Researcher: The target is the REDY-like protein HapK from Cellvibrionales: MTTIVVLFNLKDGVDQDEYEQWARTVDIPSVRRLNGCGGFDVLRTQGLLNGSPDAPYSYVELIRVNSMDDFMAAVGAPAAQDVAAQFREFADGATFMVTESIE

The starting nanobody, numbered sequentially along its chain, is: QVQLVESGGGVVQPGRSLRLSCAASGFKIKGRPSGWYRQAPGKQRELVASISSDGSITNYADSVKGRFTISRDNSKNTMYLQMNSLKPEDTAVYYCATARASNRPDDGNLHWGQGTQVTVSS

Predicted complex (target, then binder):
Amino acid sequence: MTTIVVLFNLKDGVDQDEYEQWARTVDIPSVRRLNGCGGFDVLRTQGLLNGSPDAPYSYVELIRVNSMDDFMAAVGAPAAQDVAAQFREFADGATFMVTESIE
Amino acid sequence: QVQLVESGGGVVQPGRSLRLSCAASGFKIKGRPSGWYRQAPGKQRELVASISSDGSITNYADSVKGRFTISRDNSKNTMYLQMNSLKPEDTAVYYCATARASNRPDDGNLHWGQGTQVTVSS
Repeated sequence: MTTIVVLFNLKDGVDQDEYEQWARTVDIPSVRRLNGCGGFDVLRTQGLLNGSPDAPYSYVELIRVNSMDDFMAAVGAPAAQDVAAQFREFADGATFMVTESIE
Repeated sequence: QVQLVESGGGVVQPGRSLRLSCAASGFKIKGRPSGWYRQAPGKQRELVASISSDGSITNYADSVKGRFTISRDNSKNTMYLQMNSLKPEDTAVYYCATARASNRPDDGNLHWGQGTQVTVSS
């Protein structure tokens, strides 16, 4: 199973409440509707498991992908590209990693 | 400009209480994992108390558990450390820290305050 893991922080000056409201109402619904998408979660970091606040990323996205070909085709559409452009206005240099389950 | 400013430190007798404040400016402290650290002379800086991004989880060093309480007031953009039953071994410079909004590879993951001195002595 393919999962795209996205690690990011917000740009300086971005209102965290504004980003999260946009994520809830625009990003999450939009990505979940994309052909080839099997699920999408946006996660806010609570801290490290040991209790330390010293985590390297404030946000993680998990994109579950049923078909990479279908997904990449779907993200190419103008509406999906508009959402991606909006994300780039919030995020400070997101890292996208394509991962596979170890079974 | 992003800044954390500590206040409330001082010199107190053993057994007394102090309340430290950490006022944030240039960003909202809401939704950020944060903590209080301390550094005694000749020792490494240590995490004393932490609070999760939504405030639901708090953690404390064993040496202060039951005596110290971390809290946050998002409406005042301020984090607090209530220190009760102070002991001479609590003497240190106390720093507040909160997770950074943006990537700063050379500066680490936390914004830091400049510190406030707490001295517990008879």

Modeller: All structures and binding effects discussed here are predicted by computation, not measured.

Researcher: The first mutant pairs K30N in CDR1 with N109I in CDR3. K30 forms a salt bridge with target D17, while N109 hydrogen-bonds to target D54 and lies against A55 and P56.

Modeller: Predicted affinity is lower, so the starting design remains the parent. No reliable pose emerges to show which change is responsible.

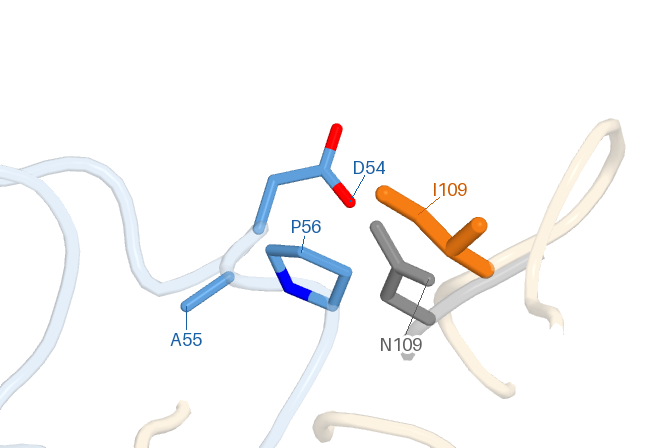
N109I beside target D54, A55 and P56, with the old side chain gray, the new orange and target residues blue. Throughout, dashed lines are the polar contacts of just the one model drawn; the text goes by what most predictions agree on, which may be fewer bonds.

Researcher: What about N109S with P33L? In CDR1, P33 rests against target Q46, G47 and P53.

Modeller: That is computed to be strongly unfavorable, with no dependable pose. Leucine may fit poorly where the compact proline sits, though N109S could also contribute.

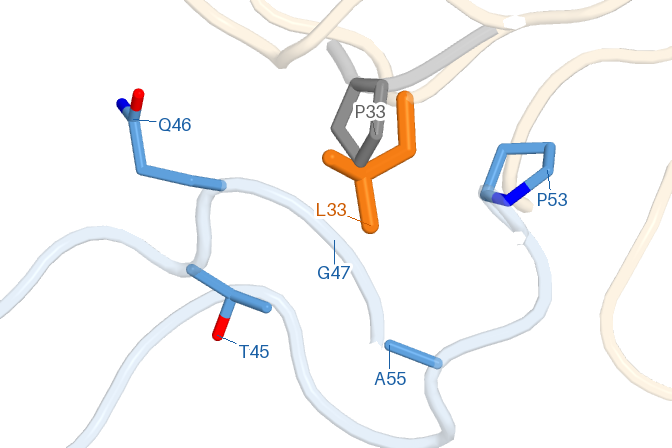
P33L near target Q46, G47 and P53.

Researcher: And P33L with R100H, where the CDR3 arginine only grazes target N9 and S58?

Modeller: This mutant has lower predicted affinity and an uncertain placement. The shared P33L is a suspect, but it never appears alone.

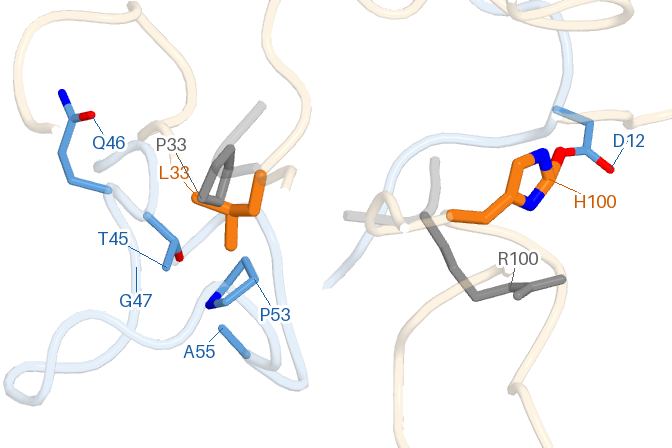
P33L and R100H with target D12, Q46 and P53.

Researcher: How do A99R and A101V fare in CDR3? A99 brushes target P53, and A101 makes a backbone-to-backbone hydrogen bond with target L10.

Modeller: The pair is computed to be favorable and becomes the parent. R99 hydrogen-bonds to target N9 and the backbone of A55 and P56. V101 keeps the backbone bond and nestles against target L10 and Q16. Together these gains seem to outweigh losses that include salt bridges from binder K28 and K30.

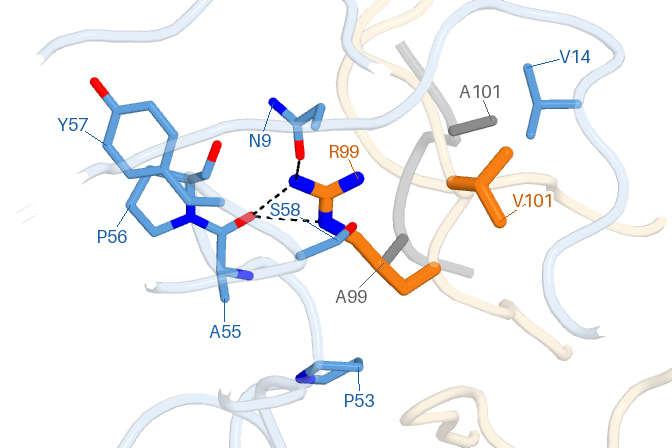
A99R and A101V with target N9, V14, A55 and P56.

Researcher: What of D54T with R100Y? Binder D54, in CDR2, hydrogen-bonds to target Q46, and R100 skims target S58.

Modeller: Predicted affinity is lower. T54 still bonds to Q46 and Y100 bonds to target D12, but binder V101 loses its hold on L10 and Q16, plausibly the greater cost.

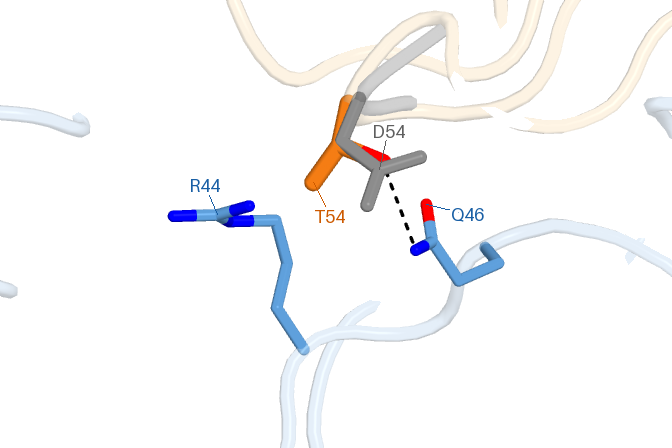
D54T beside target R44 and Q46.

Researcher: Consider G31T with R99V. G31's backbone, in CDR1, bonds to target Q16, and R99 holds target N9, A55 and P56.

Modeller: The combination is computed to be unfavorable. T31 bonds to Q16 and meets target R44, but V99 makes only glancing contact. A short, nonpolar side chain cannot supply arginine's hydrogen bonds, which probably matters.

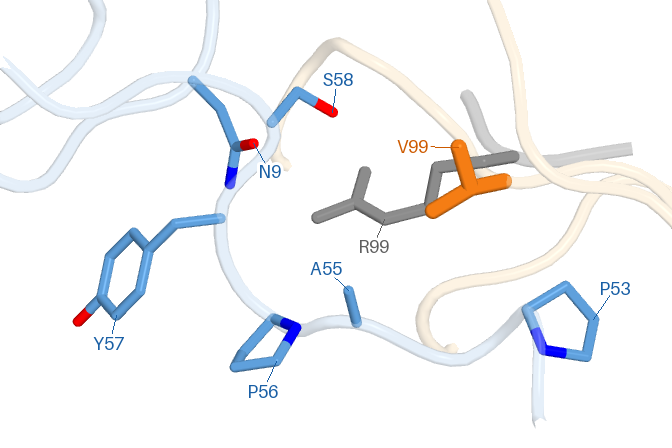
R99V near target N9, A55 and P56.

Researcher: Suppose R99V comes with L110K, replacing a CDR3 leucine that lies against target P53 and D54?

Modeller: Predicted affinity is much lower, and the pose is unresolved. Losing nonpolar packing may compound the loss of R99's bonds.

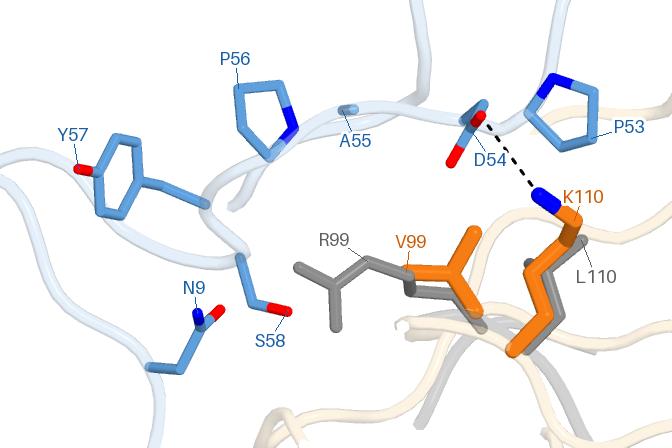
R99V and L110K with target N9, P53 and D54.

Researcher: How about K28H and S52L? K28, in CDR1, pairs with target D17; binder S52, in CDR2, sits against target Q46.

Modeller: They are computed to be highly unfavorable, without a trustworthy pose. Mostly neutral histidine would weaken the salt bridge, and leucine may crowd Q46.

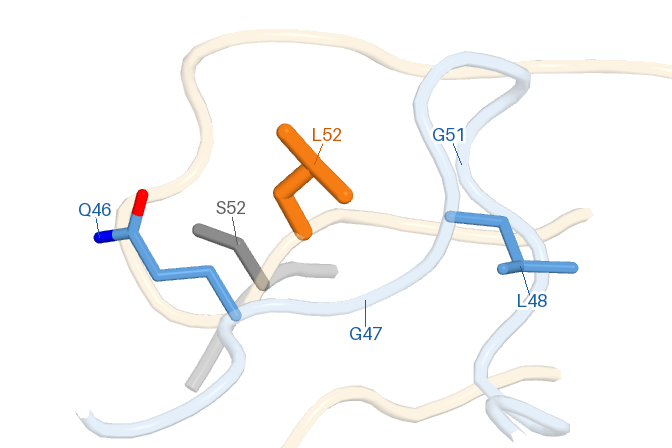
S52L near target Q46, G47 and G51.

Researcher: And S50R with R99K? S50, in CDR2, bonds to the backbone of target G51, and R99 to N9, A55 and P56.

Modeller: Predicted affinity comes out lower. R50 adds a bond to target Q46's backbone, while K99 keeps N9 and A55 but misses P56. Lysine may imperfectly mimic arginine's branched hydrogen-bonding group, although binder N59 also loses its G51 contact.

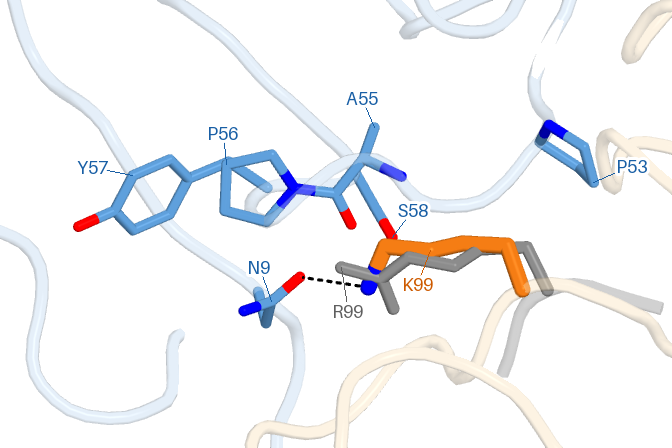
R99K near target N9, A55, P56 and Y57.

Researcher: What do R32E in CDR1 and S56D in CDR2 do? The old residues lightly touch target Q16 and Q46, respectively.

Modeller: They are computed to be unfavorable. E32 bonds to target S58, D56 finds no stable partner, and binder V101 loses its packing. Extra negative charge may suit this aspartate-rich site poorly.

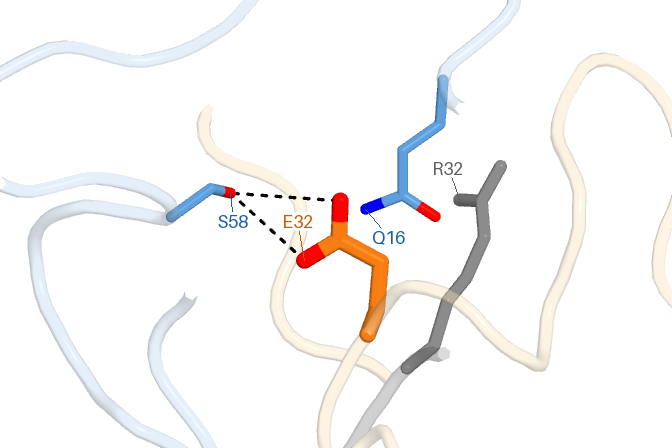
R32E with target Q16 and S58.

Researcher: Take K30R with S52G. In this parent, K30 just brushes target Q16, and binder S52 contacts target Q46.

Modeller: Predicted affinity is higher, and both changes carry forward. R30 forms a salt bridge with target D17. G52 scarcely reaches Q46, but binder I57 now settles against it, perhaps using room that glycine frees. Either change could account for the gain.

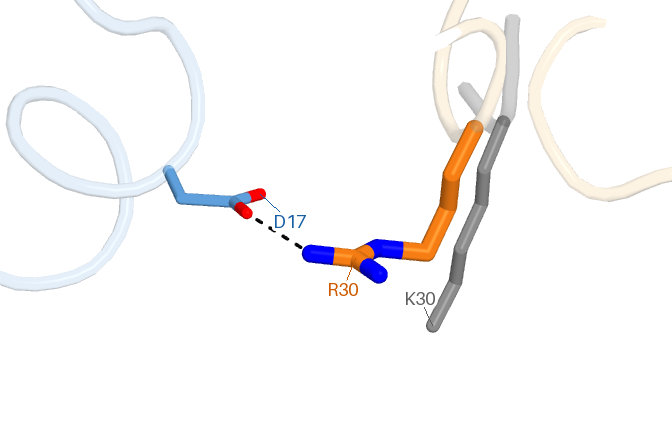
K30R beside target D17.

Researcher: What about G31L and N103G? G31 has its backbone bond to target Q16, while N103, in CDR3, now only grazes target N9 and D92.

Modeller: This mutant is computed to be favorable and takes over as parent. L31 keeps the bond and leans on target Q16 and R44, while G103 stays peripheral. Binder K28 regains target D15, and binder S56 bonds to Q46. Leucine's added packing is a likely contributor.

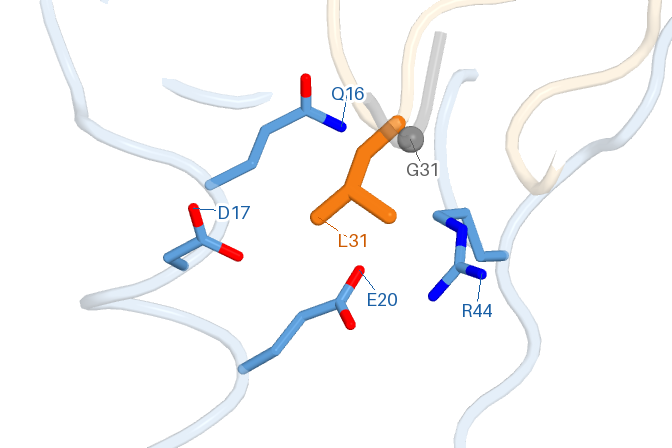
G31L with target Q16, D17, E20 and R44.

Researcher: And S34L with N109V? S34, in CDR1, skims target P53; N109 bonds to target D54 and A55's backbone.

Modeller: Predicted affinity is far lower. With no reliable pose, the contacts cannot explain why.

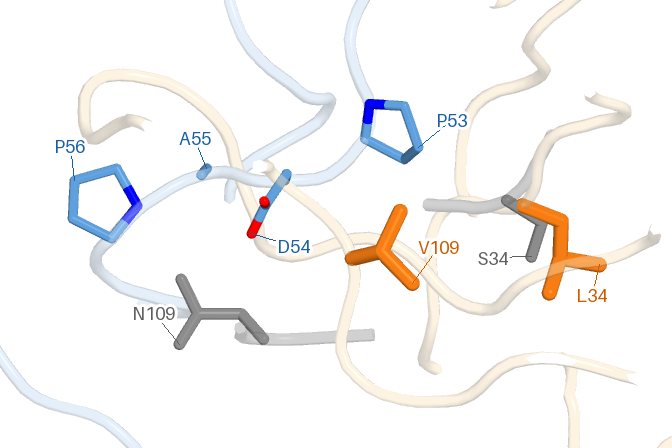
S34L and N109V overlaid on the parent's pose, with target P53, D54, A55 and P56.

Researcher: How does L31D with S56T compare? L31 lies against target Q16 and R44, and S56 bonds to target Q46.

Modeller: It is computed to be strongly unfavorable. D31 gains a salt bridge with R44 but sits close to target D17 and E20, so repulsion probably dominates. T56 also loses the Q46 bond.

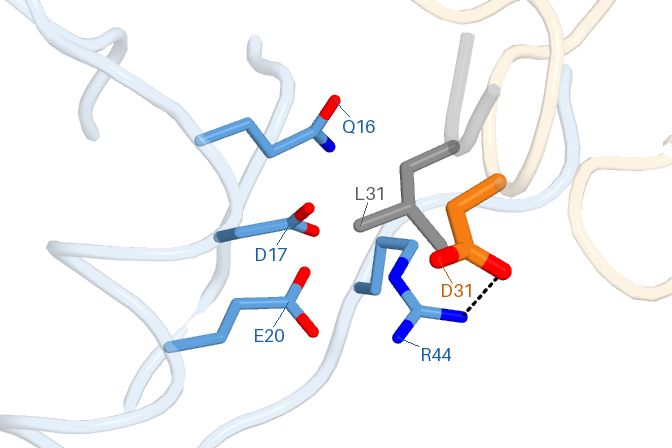
L31D with target D17, E20 and R44.

Researcher: What happens with S53N and R99Y? S53, in CDR2, hydrogen-bonds to target R44, T45 and Q46, and R99 to N9, A55 and P56.

Modeller: Much lower affinity is predicted, with no settled pose. Two hydrogen-bond networks may be disrupted at once.

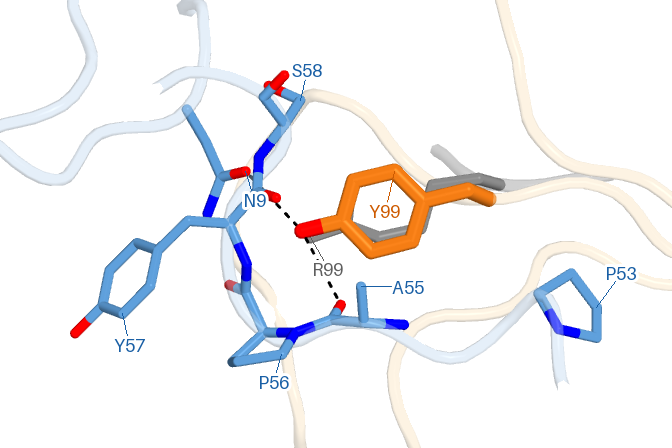
R99Y near target N9, A55 and P56.

Researcher: Consider N59S with N109L. N59, in CDR2, rests on target G51, and N109 bonds to target D54 and A55.

Modeller: Predicted affinity is essentially unchanged, so the parent stays. S59 only brushes G51, L109 lies against D54, and framework L47 gains contact with target S52. N109's hydrogen bonds thus seem dispensable, perhaps because packing compensates.

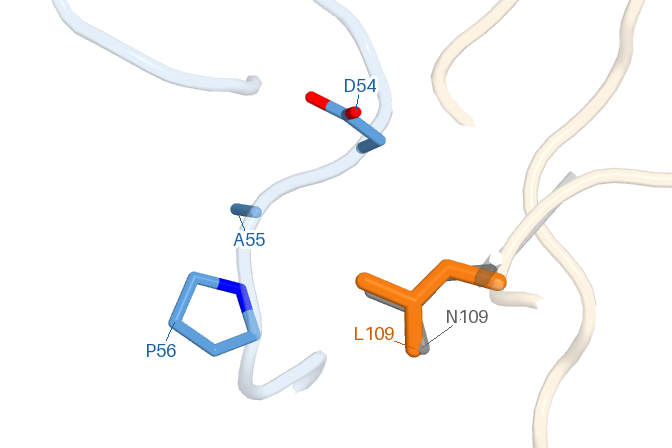
N109L beside target D54, A55 and P56.

Researcher: And N109Y with S102Y, where the CDR3 serine touches target D12?

Modeller: The two tyrosines are computed to be unfavorable. Y102 still touches D12, and Y109 trades the hydrogen bonds for contact with target P56. Binder V101 loses its packing against L10, suggesting that the rings shift the loop.

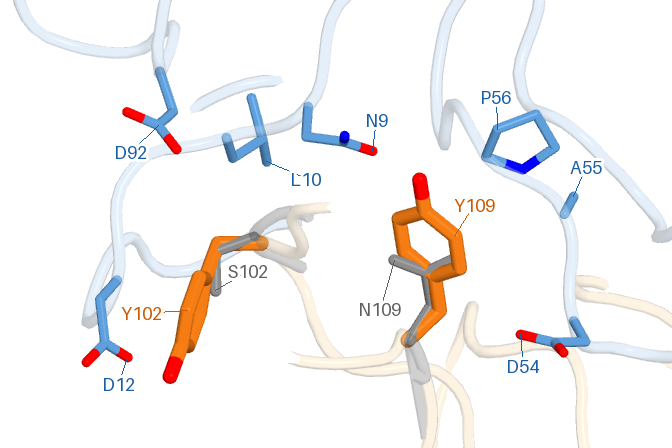
S102Y and N109Y with target L10, D12, D54 and P56.

Researcher: What of R32G with V101L? R32 grazes target Q16, while V101 fits against target L10 and Q16.

Modeller: Predicted affinity is sharply lower. G32 has no lasting contact, and L101 keeps the backbone bond and Q16 but loses the L10 packing. Leucine may be too long, or glycine may loosen CDR1, where several contacts disappear.

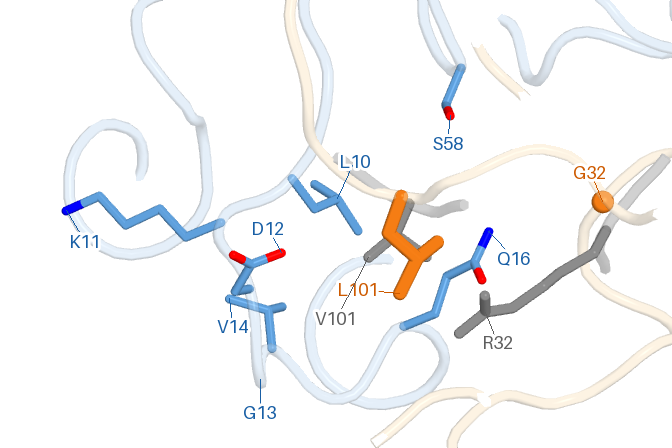
V101L and R32G with target L10, Q16 and S58.

Researcher: How about R30S with L31G? R30 pairs with target D17, and L31 covers target Q16 and R44.

Modeller: That is computed to be unfavorable. S30 merely brushes Q16, and G31 retains only the backbone bond. The missing salt bridge and packing are the likely cost.

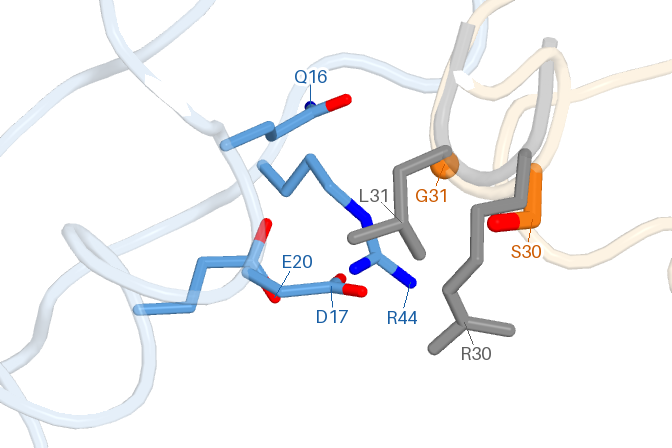
R30S and L31G with target Q16, D17 and R44.

Researcher: Which design is best overall?

Modeller: The one carrying K30R, G31L, S52G, A99R, A101V and N103G, with a confidently modelled interface and far higher predicted affinity than the start: QVQLVESGGGVVQPGRSLRLSCAASGFKIRLRPSGWYRQAPGKQRELVASIGSDGSITNYADSVKGRFTISRDNSKNTMYLQMNSLKPEDTAVYYCATRRVSGRPDDGNLHWGQGTQVTVSS

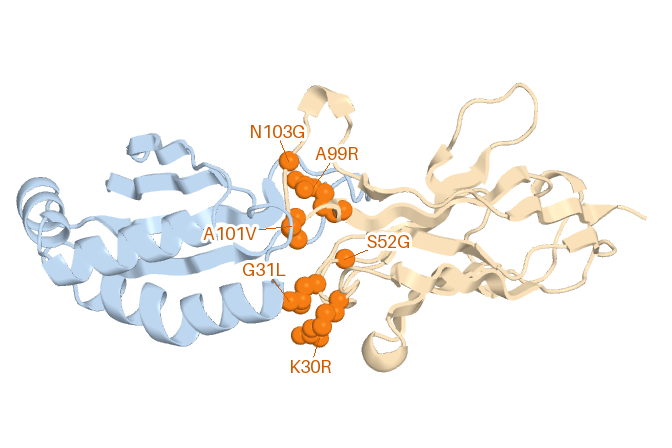
The final complex, with the target pale blue, the binder pale orange and side chains that differ from the start as orange spheres.

Researcher: What does this target want from a binder?

Modeller: In CDR1, the predictions favor positive side chains at 28 and 30 facing target D15 and D17, and leucine at 31 against Q16 and R44. In CDR2, they favor a small residue at 52 and hydrogen-bonding S53, D54 and S56 around target Q46. In CDR3, they favor arginine at 99, reaching target N9 and the backbone of A55 and P56, and compact valine at 101 against L10. Binder P33, Y37, L47 and L110 give target P53 a nonpolar surface, while 109 appears to accept asparagine or leucine.

They disfavor added acidic residues, especially at 31, replacing R99, and extra bulk at 33, 52 or 101. Because the changes come in pairs, each single-position preference remains an inference.